Side-chain swaps in a minibinder against a SpoOB helical domain

The target is a SpoOB alpha-helical domain-containing protein from Thermoactinomyces, or possibly one domain of it. The site is almost entirely helical, a long stretch of nonpolar side chains interspersed with charged and polar ones. A 72-residue minibinder lays two helices against it.

Target sequence: MKRGFMLSKPFVPLMLVMTGWLVHPFGKSGDVFFFLASWCALLGGIFYWQRQNEIREAGRIKKMLSDLRHEWMNHIQVLMGYLMMKKEEAMKDYFNRLVKQAQNERIISNLSYAPLAVALLDIRHRLKEWELSLDVSDQFRFESVEEEKKFLKIWQQLMTMIENRQQQTDAYTGVSFSLEKEENQVRVGVRSNEASLCSGKWLPLLEERLKTVEPSIAIQNLENAFVLTYQLKPNGLGR

Starting binder: SRHKRLFLEEVKQALELPVVDGTRYVRARLAARSDGSPRSERLSERLTAEATEVLKADAADMRGIAERFANS

Predicted structure:
């Protein structure tokens, strides 16, 4: 069975050449022609595919750099505002928050499973309609890539459900995420000034969906917040 | 004045953060999409290097803006 044999757009010419060879065979001269045409089509398809990938990746990088420049210009403008008002303590507090955010990003970027690191770093782009903050515990580290993969599955389902609720919120809704990990427990906190994000019947639905990935999932509802927890490994003997 | 010195010192220190962390972010994103081939690795290294130079240039530009503002 030729499972997974799917032709991408750049290899359509190769498919046509091979089909023509089978349908209208010619003598030795025809065989030489189709052989050479097939190699040219294959090489052309590979080259085109690789160039399109390079263009797409460069475009994604350009977009990320533009967003980062915009974000940092805004930070500088805030600090300039504090300078004009001569608010030294506010300036120091703002700087300290920038350093703390960079430390959070450093912890995330040091994770072993690159897709998880990207998913966590992309949260602002994914939920761009909200005022977001992300707080990551210093102990947020996993012992294996398998643990990181499971967290990513849980995180992606959480993000999908939260994205669906974003359309039902006011502009300028603030949402705060906290990521913590203890020896055997992962904790994800979600806090918002929009109470409907942190309460209601959608949380039991979220919990039910997440339990298909990890049966130990539990969601605790708090005032204007909820906390998702799960165990990294089944409770062993005496635990 | 004291306020100007504090502002300039904090801006200079803060603008190192996006260069280092931005470079790490670009590297992580390219690693997540890598197929492991030598061509993919060479592209990743080139794009990371180019992104680092852009980040350094942007940080220098923003530092200059802050310095001119503080000295006006």
């Amino acid at each position: 069975m030729k499972r997974g044999f799917m032709l991408s757009k750049p290899f359509v010419p190769l498919m046509l050449v091979m089909t023509g060879w089978l349908v209208h065979p010619f003598g030795k001269s025809g065989d030489v022609f189709f052989f050479l045409a097939s190699w040219c089509a294959l090489l052309g398809g590979i080259f085109y595919w690789q160039r399109q990938n390079e263009i797409r990746e460069a475009g994604r990088i350009k977009k990320m750099l533009s967003d980062l420049r915009h974000e940092w210009m805004n930070h500088i403008q805030v600090l300039m505002g504090y300078l004009m008002m001569k608010k030294e303590e506010a300036m120091k507090d703002y700087f300290n928050r920038l350093v703390k955010q960079a430390q959070n990003e450093r912890i995330i970027s040091n994770l072993s499973y690159a897709p998880l690191a990207v998913a966590l770093l992309d949260i602002r782009h994914r939920l761009k309609e909200w005022e977001l903050s992300l707080d990551v515990s210093d102990q947020f580290r996993f012992e294996s890539v398998e643990e990181e993969k499971k967290f990513l599955k849980i995180w992606q389902q959480l993000m999908t459900m939260i994205e669906n609720r974003q359309q039902q919120t006011d502009a300028y809704t603030g949402v705060s995420f906290s990521l913590e990990k203890e020896e055997n427990q992962v904790r994800v906190g979600v806090r918002s000034n929009e109470a409907s994000l942190c309460s209601g019947k959608w949380l039991p639905l979220l919990e039910e969906r997440l339990k298909t990935v990890e049966p130990s999932i539990a969601i605790q509802n708090l005032e204007n917040a909820f906390v998702l927890t799960y165990q990294l490994k089944p409770n062993g003997l005496g635990r | 004045s004291r306020h100007k010195r504090l502002f300039l010192e904090e801006v200079k220190q803060a603008l190192e953060l996006p260069v280092v962390d931005g470079t790490r972010y670009v590297r992580a994103r390219l690693a997540a999409r890598s197929d492991g081939s030598p061509r993919s690795e060479r592209l990743s290294e080139r794009l990371t290097a180019e992104a680092t130079e852009v980040l350094k240039a942007d940080a220098a530009d923003m530092r200059g803006i802050a310095e001119r503002f503080a000295n006006s």

All structures and binding effects here are inferred by computation, not observed. Each candidate is built from, and compared with, the incumbent, the best design so far.

What happens with Y25->G, in the binder's first helix? The candidate ranks far lower, and the starting design stays. The tyrosine lies against the target's M64 and L121 and hydrogen-bonds to its D122, whereas with glycine the binder cannot be placed reliably. Losing that side chain probably removes an anchor, and glycine may also loosen the helix.

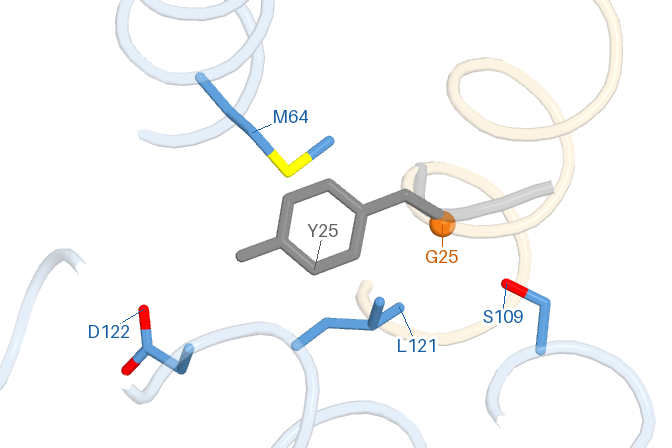
Y25->G beside target M64, L121 and D122, with the old side chain gray, the new one orange and target residues blue. Each close-up shows one of several predicted models, with close polar atoms joined by dashes; the text counts only contacts that most of the models share.

How does P18->F fare, midway along the same helix? The modelled interface improves, and this becomes the incumbent. Proline touches only the target's W72, while phenylalanine reaches L68 and R69 as well. The ring plausibly fills vacant space, and replacing proline restores a backbone hydrogen-bond donor that helices normally use.

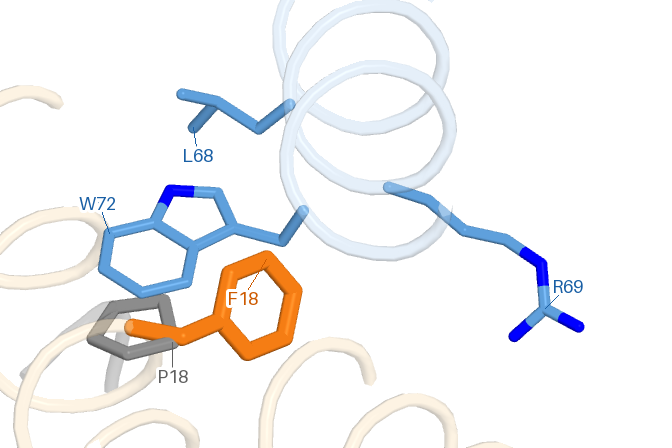
P18->F with target L68, R69 and W72.

What about R29->H, farther along? It comes out ahead in the prediction and is carried forward. Arginine contacts the target's V118 and forms a salt bridge with D122. Histidine keeps V118, hydrogen-bonds to D122 and adds M64, while binder R33 gains contact with target R60. A compact ring may suit this spot by combining nonpolar contact with a polar bond.

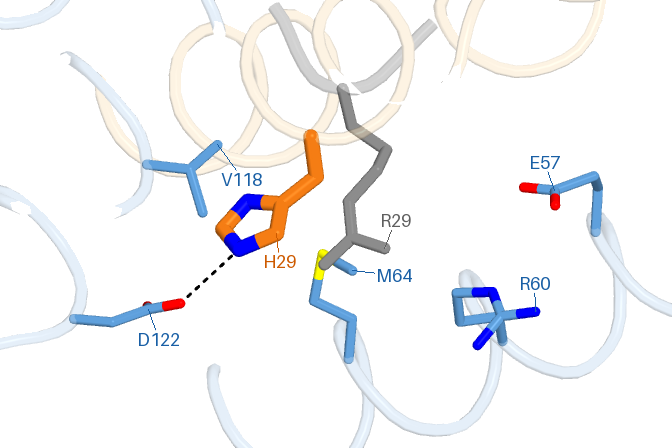
R29->H near target M64, V118 and D122.

Back at binder position 25, what does Y25->F do? The calculation strongly disfavors it, so tyrosine stays. In the incumbent, the ring meets target M64, L68 and L121, and the hydroxyl bonds to D122. Phenylalanine lacks only that hydroxyl, yet no dependable bound arrangement emerges. Taken with the glycine result, this suggests that the hydrogen bond is central and a ring alone is insufficient.

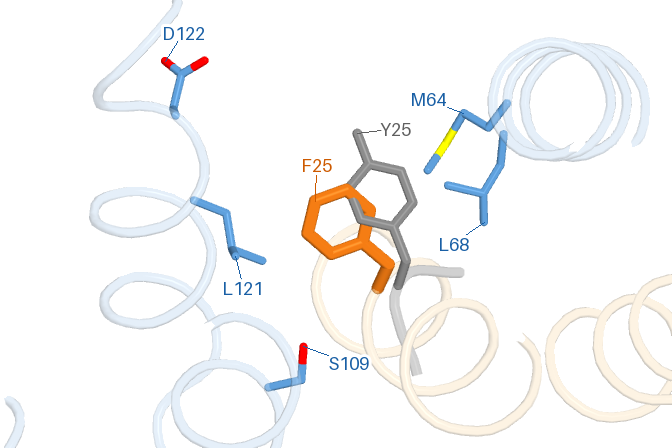
Y25->F among target M64, L68, L121 and D122.

Where does E10->M land, early in the first helix? It ranks about level and is not kept. Glutamate already rests against target M91 and F95, and methionine adds K92. Elsewhere, binder D61 gains a salt bridge to target R69, but binder H3 and A14 lose touch with target K86 and F95, respectively. The gains and losses may cancel.

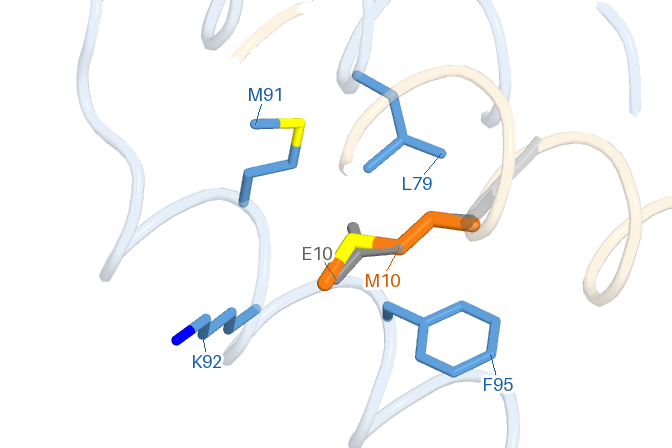
E10->M beside target M91, K92 and F95.

What would you expect from F7->L + H29->W, toward opposite ends of that helix? The pair falls far behind in the prediction and is dropped. Binder F7 had nestled among target L79, M80, L83 and M91, and binder H29 had bonded to target D122; now the binder's placement is uncertain. Leucine may underfill one site or tryptophan crowd the other, but neither swap is tested alone, so the blame cannot be assigned.

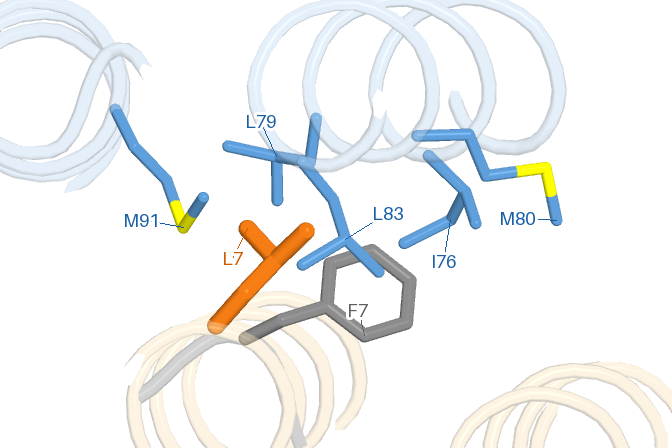
F7->L, overlaid on the earlier design's pose, with target L79, M80, L83 and M91.

And A14->L + D21->L, in the middle of the first helix? This pair is favored by the calculation, and both swaps join the incumbent. Alanine touches only target F95, whereas L14 also reaches target W72 and L98. Aspartate sits against target A102, close to the similarly negative E105; L21 keeps A102, removes that repulsion and meets W72. Binder R24 also gains hydrogen bonds to target S109 and N110, though it loses packing with R106, and binder L17 leaves target V99. Better nonpolar coverage and relief of the charge conflict could both contribute, so the credit belongs to the pair.

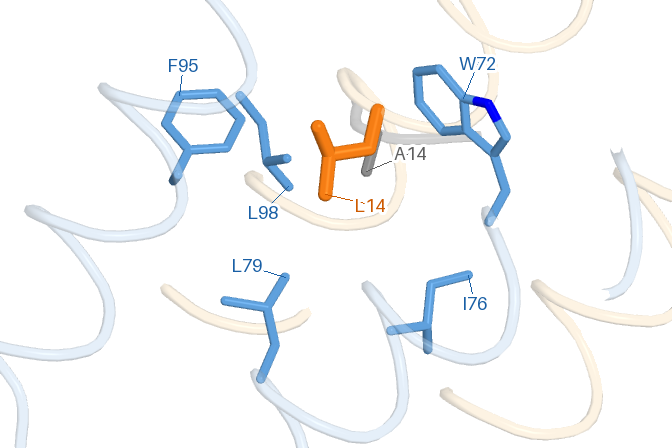
A14->L with target W72, F95 and L98.

What follows from R2->K, at the start of the binder? The ranking hardly moves, and arginine stays. Its salt bridge to target E88 disappears, and lysine finds no lasting partner. This terminal charge pair apparently contributes little.

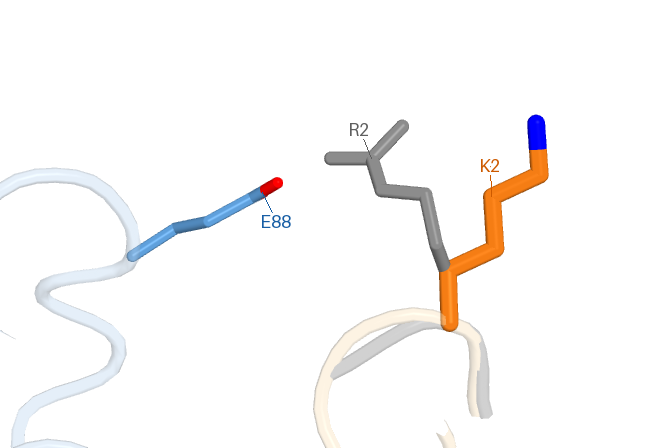
R2->K near target E88.

On the binder's second helix, how does D58->E compare? The prediction is essentially a tie, so aspartate remains. Both acids lean on target R69 and form a salt bridge with it, while binder M62 trades target W72 for R69. The charge pairing seems to tolerate either length.

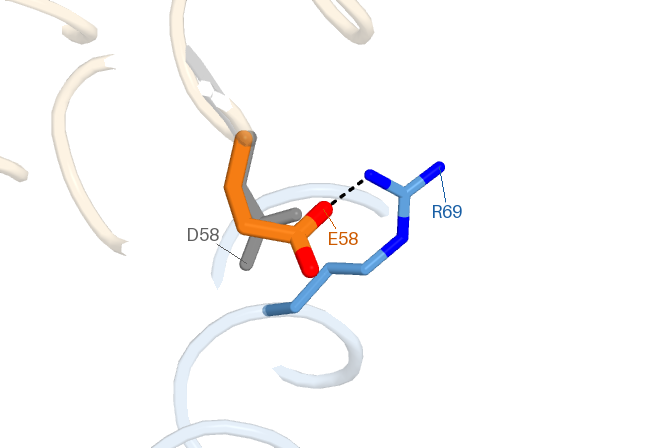
D58->E beside target R69.

What comes of R5->E, a charge reversal early in the first helix? The candidate ranks much the same and is set aside. Neither side chain makes a persistent contact with the target, which probably explains the indifference.

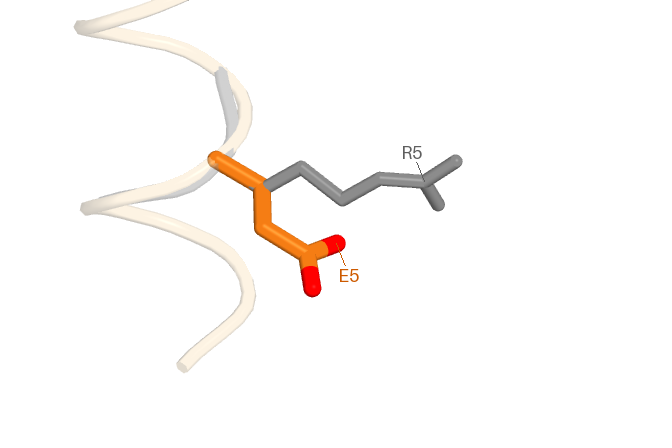
R5->E, with no target residue near enough to draw.

How about H3->L, close by? The calculation has no clear preference, and histidine is retained. Histidine meets target K86 and E88, and leucine extends that reach to L83 and M91. The extra nonpolar contacts look useful, so the contacts do not explain the tie.

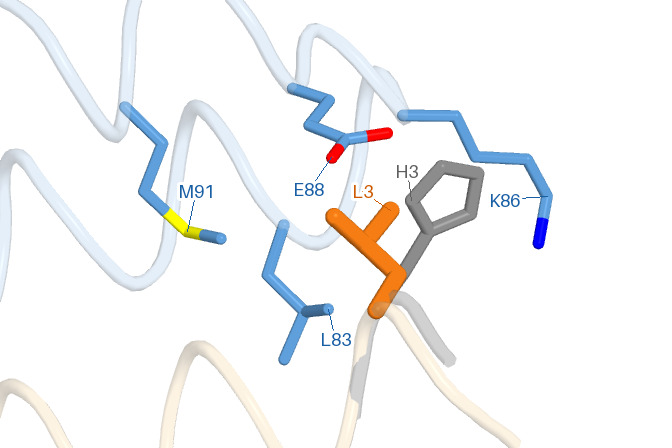
H3->L among target L83, K86, E88 and M91.

Returning to binder position 29, what does H29->Y bring? The modelled interface deteriorates, and histidine stays. Tyrosine keeps target M64 and V118 and adds R60 and I61, but gives up the hydrogen bond to D122. Binder Y25 and R33 also lose packing against target D122 and R60, respectively. Histidine may outrank both arginine and tyrosine because it engages M64 and D122 together.

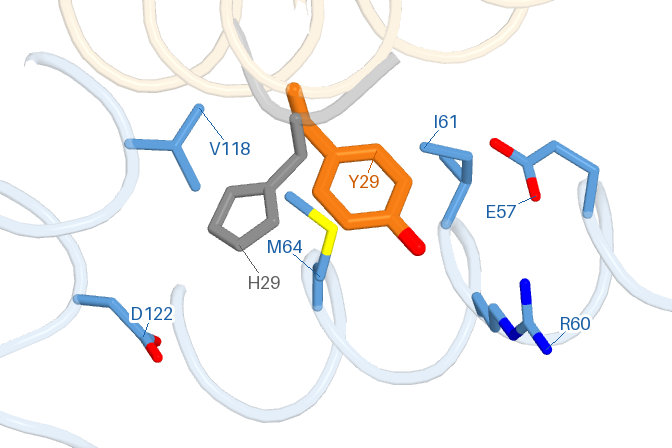
H29->Y with target R60, I61, M64, V118 and D122.

Where does E10->M + Q13->E place, on neighboring turns of the first helix? It comes out roughly even, and neither swap is adopted. Methionine again adds target K92, and binder H3 again loses target K86. Binder position 13 touches target F95 as either glutamine or glutamate, so these similarly shaped side chains may serve alike.

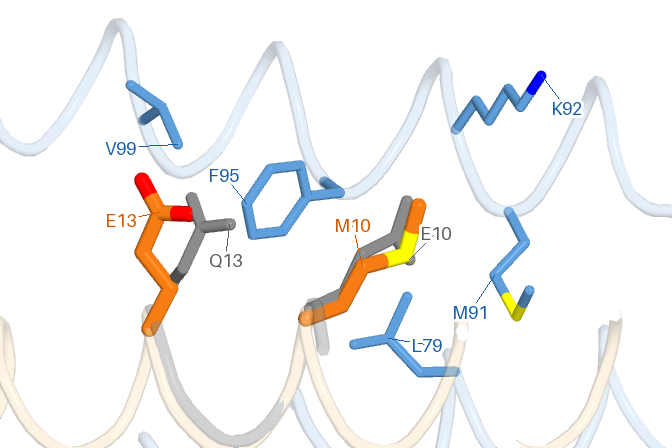
E10->M + Q13->E near target M91, K92 and F95.

What is the effect of L55->W, in the second helix? It ranks lower, leaving leucine in place. Tryptophan preserves the contact with target L65 and adds L68. However, binder L17 loses target W72, binder Y25 loses packing against target D122, and binder D61 loses its salt bridge to target R69. The bulky ring may nudge the binder out of its fit elsewhere.

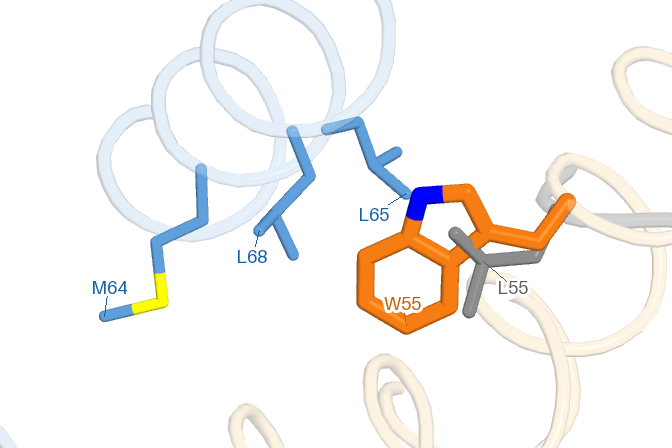
L55->W beside target M64, L65 and L68.

And R39->T, near the start of the second helix? The predicted standing is about unchanged, and the incumbent holds. Arginine touches and hydrogen-bonds to target Q50 and forms a salt bridge with E54. Threonine sustains none of this, and the bridge from binder D61 to target R69 also lapses. Such polar contacts may be worth little because water competes for them.

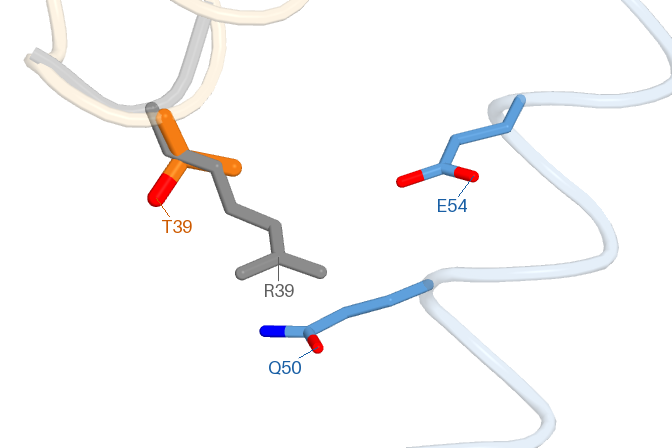
R39->T with target Q50 and E54.

The best design overall carries A14->L + P18->F + D21->L + R29->H. It ranks far higher than the start, with a confidently predicted interface.

Final binder: SRHKRLFLEEVKQLLELFVVLGTRYVRAHLAARSDGSPRSERLSERLTAEATEVLKADAADMRGIAERFANS

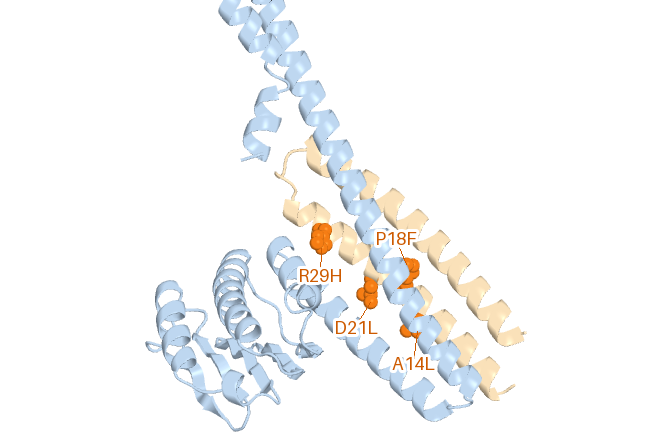
The final complex, with the target pale blue, the binder pale orange and side chains that differ from the start as orange spheres.

What, then, does this target want? The predictions favor binder rings that can also hydrogen-bond to target D122: tyrosine at 25 and histidine at 29. Around target W72 they favor nonpolar side chains, with phenylalanine at binder position 18 and leucines, tested only together, at 14 and 21. Binder F7 and F69 cover the patch around target M80 and L83, though their individual worth is untested, and either acid at binder position 58 pairs with target R69.

The calculation is largely indifferent to the swaps tried at binder positions 2, 3, 5, 10, 13 and 39. It disfavors removing the hydroxyl at 25, keeping proline at 18, and introducing tyrosine at 29 or tryptophan at 55, where added bulk gains local contacts but appears to disturb others.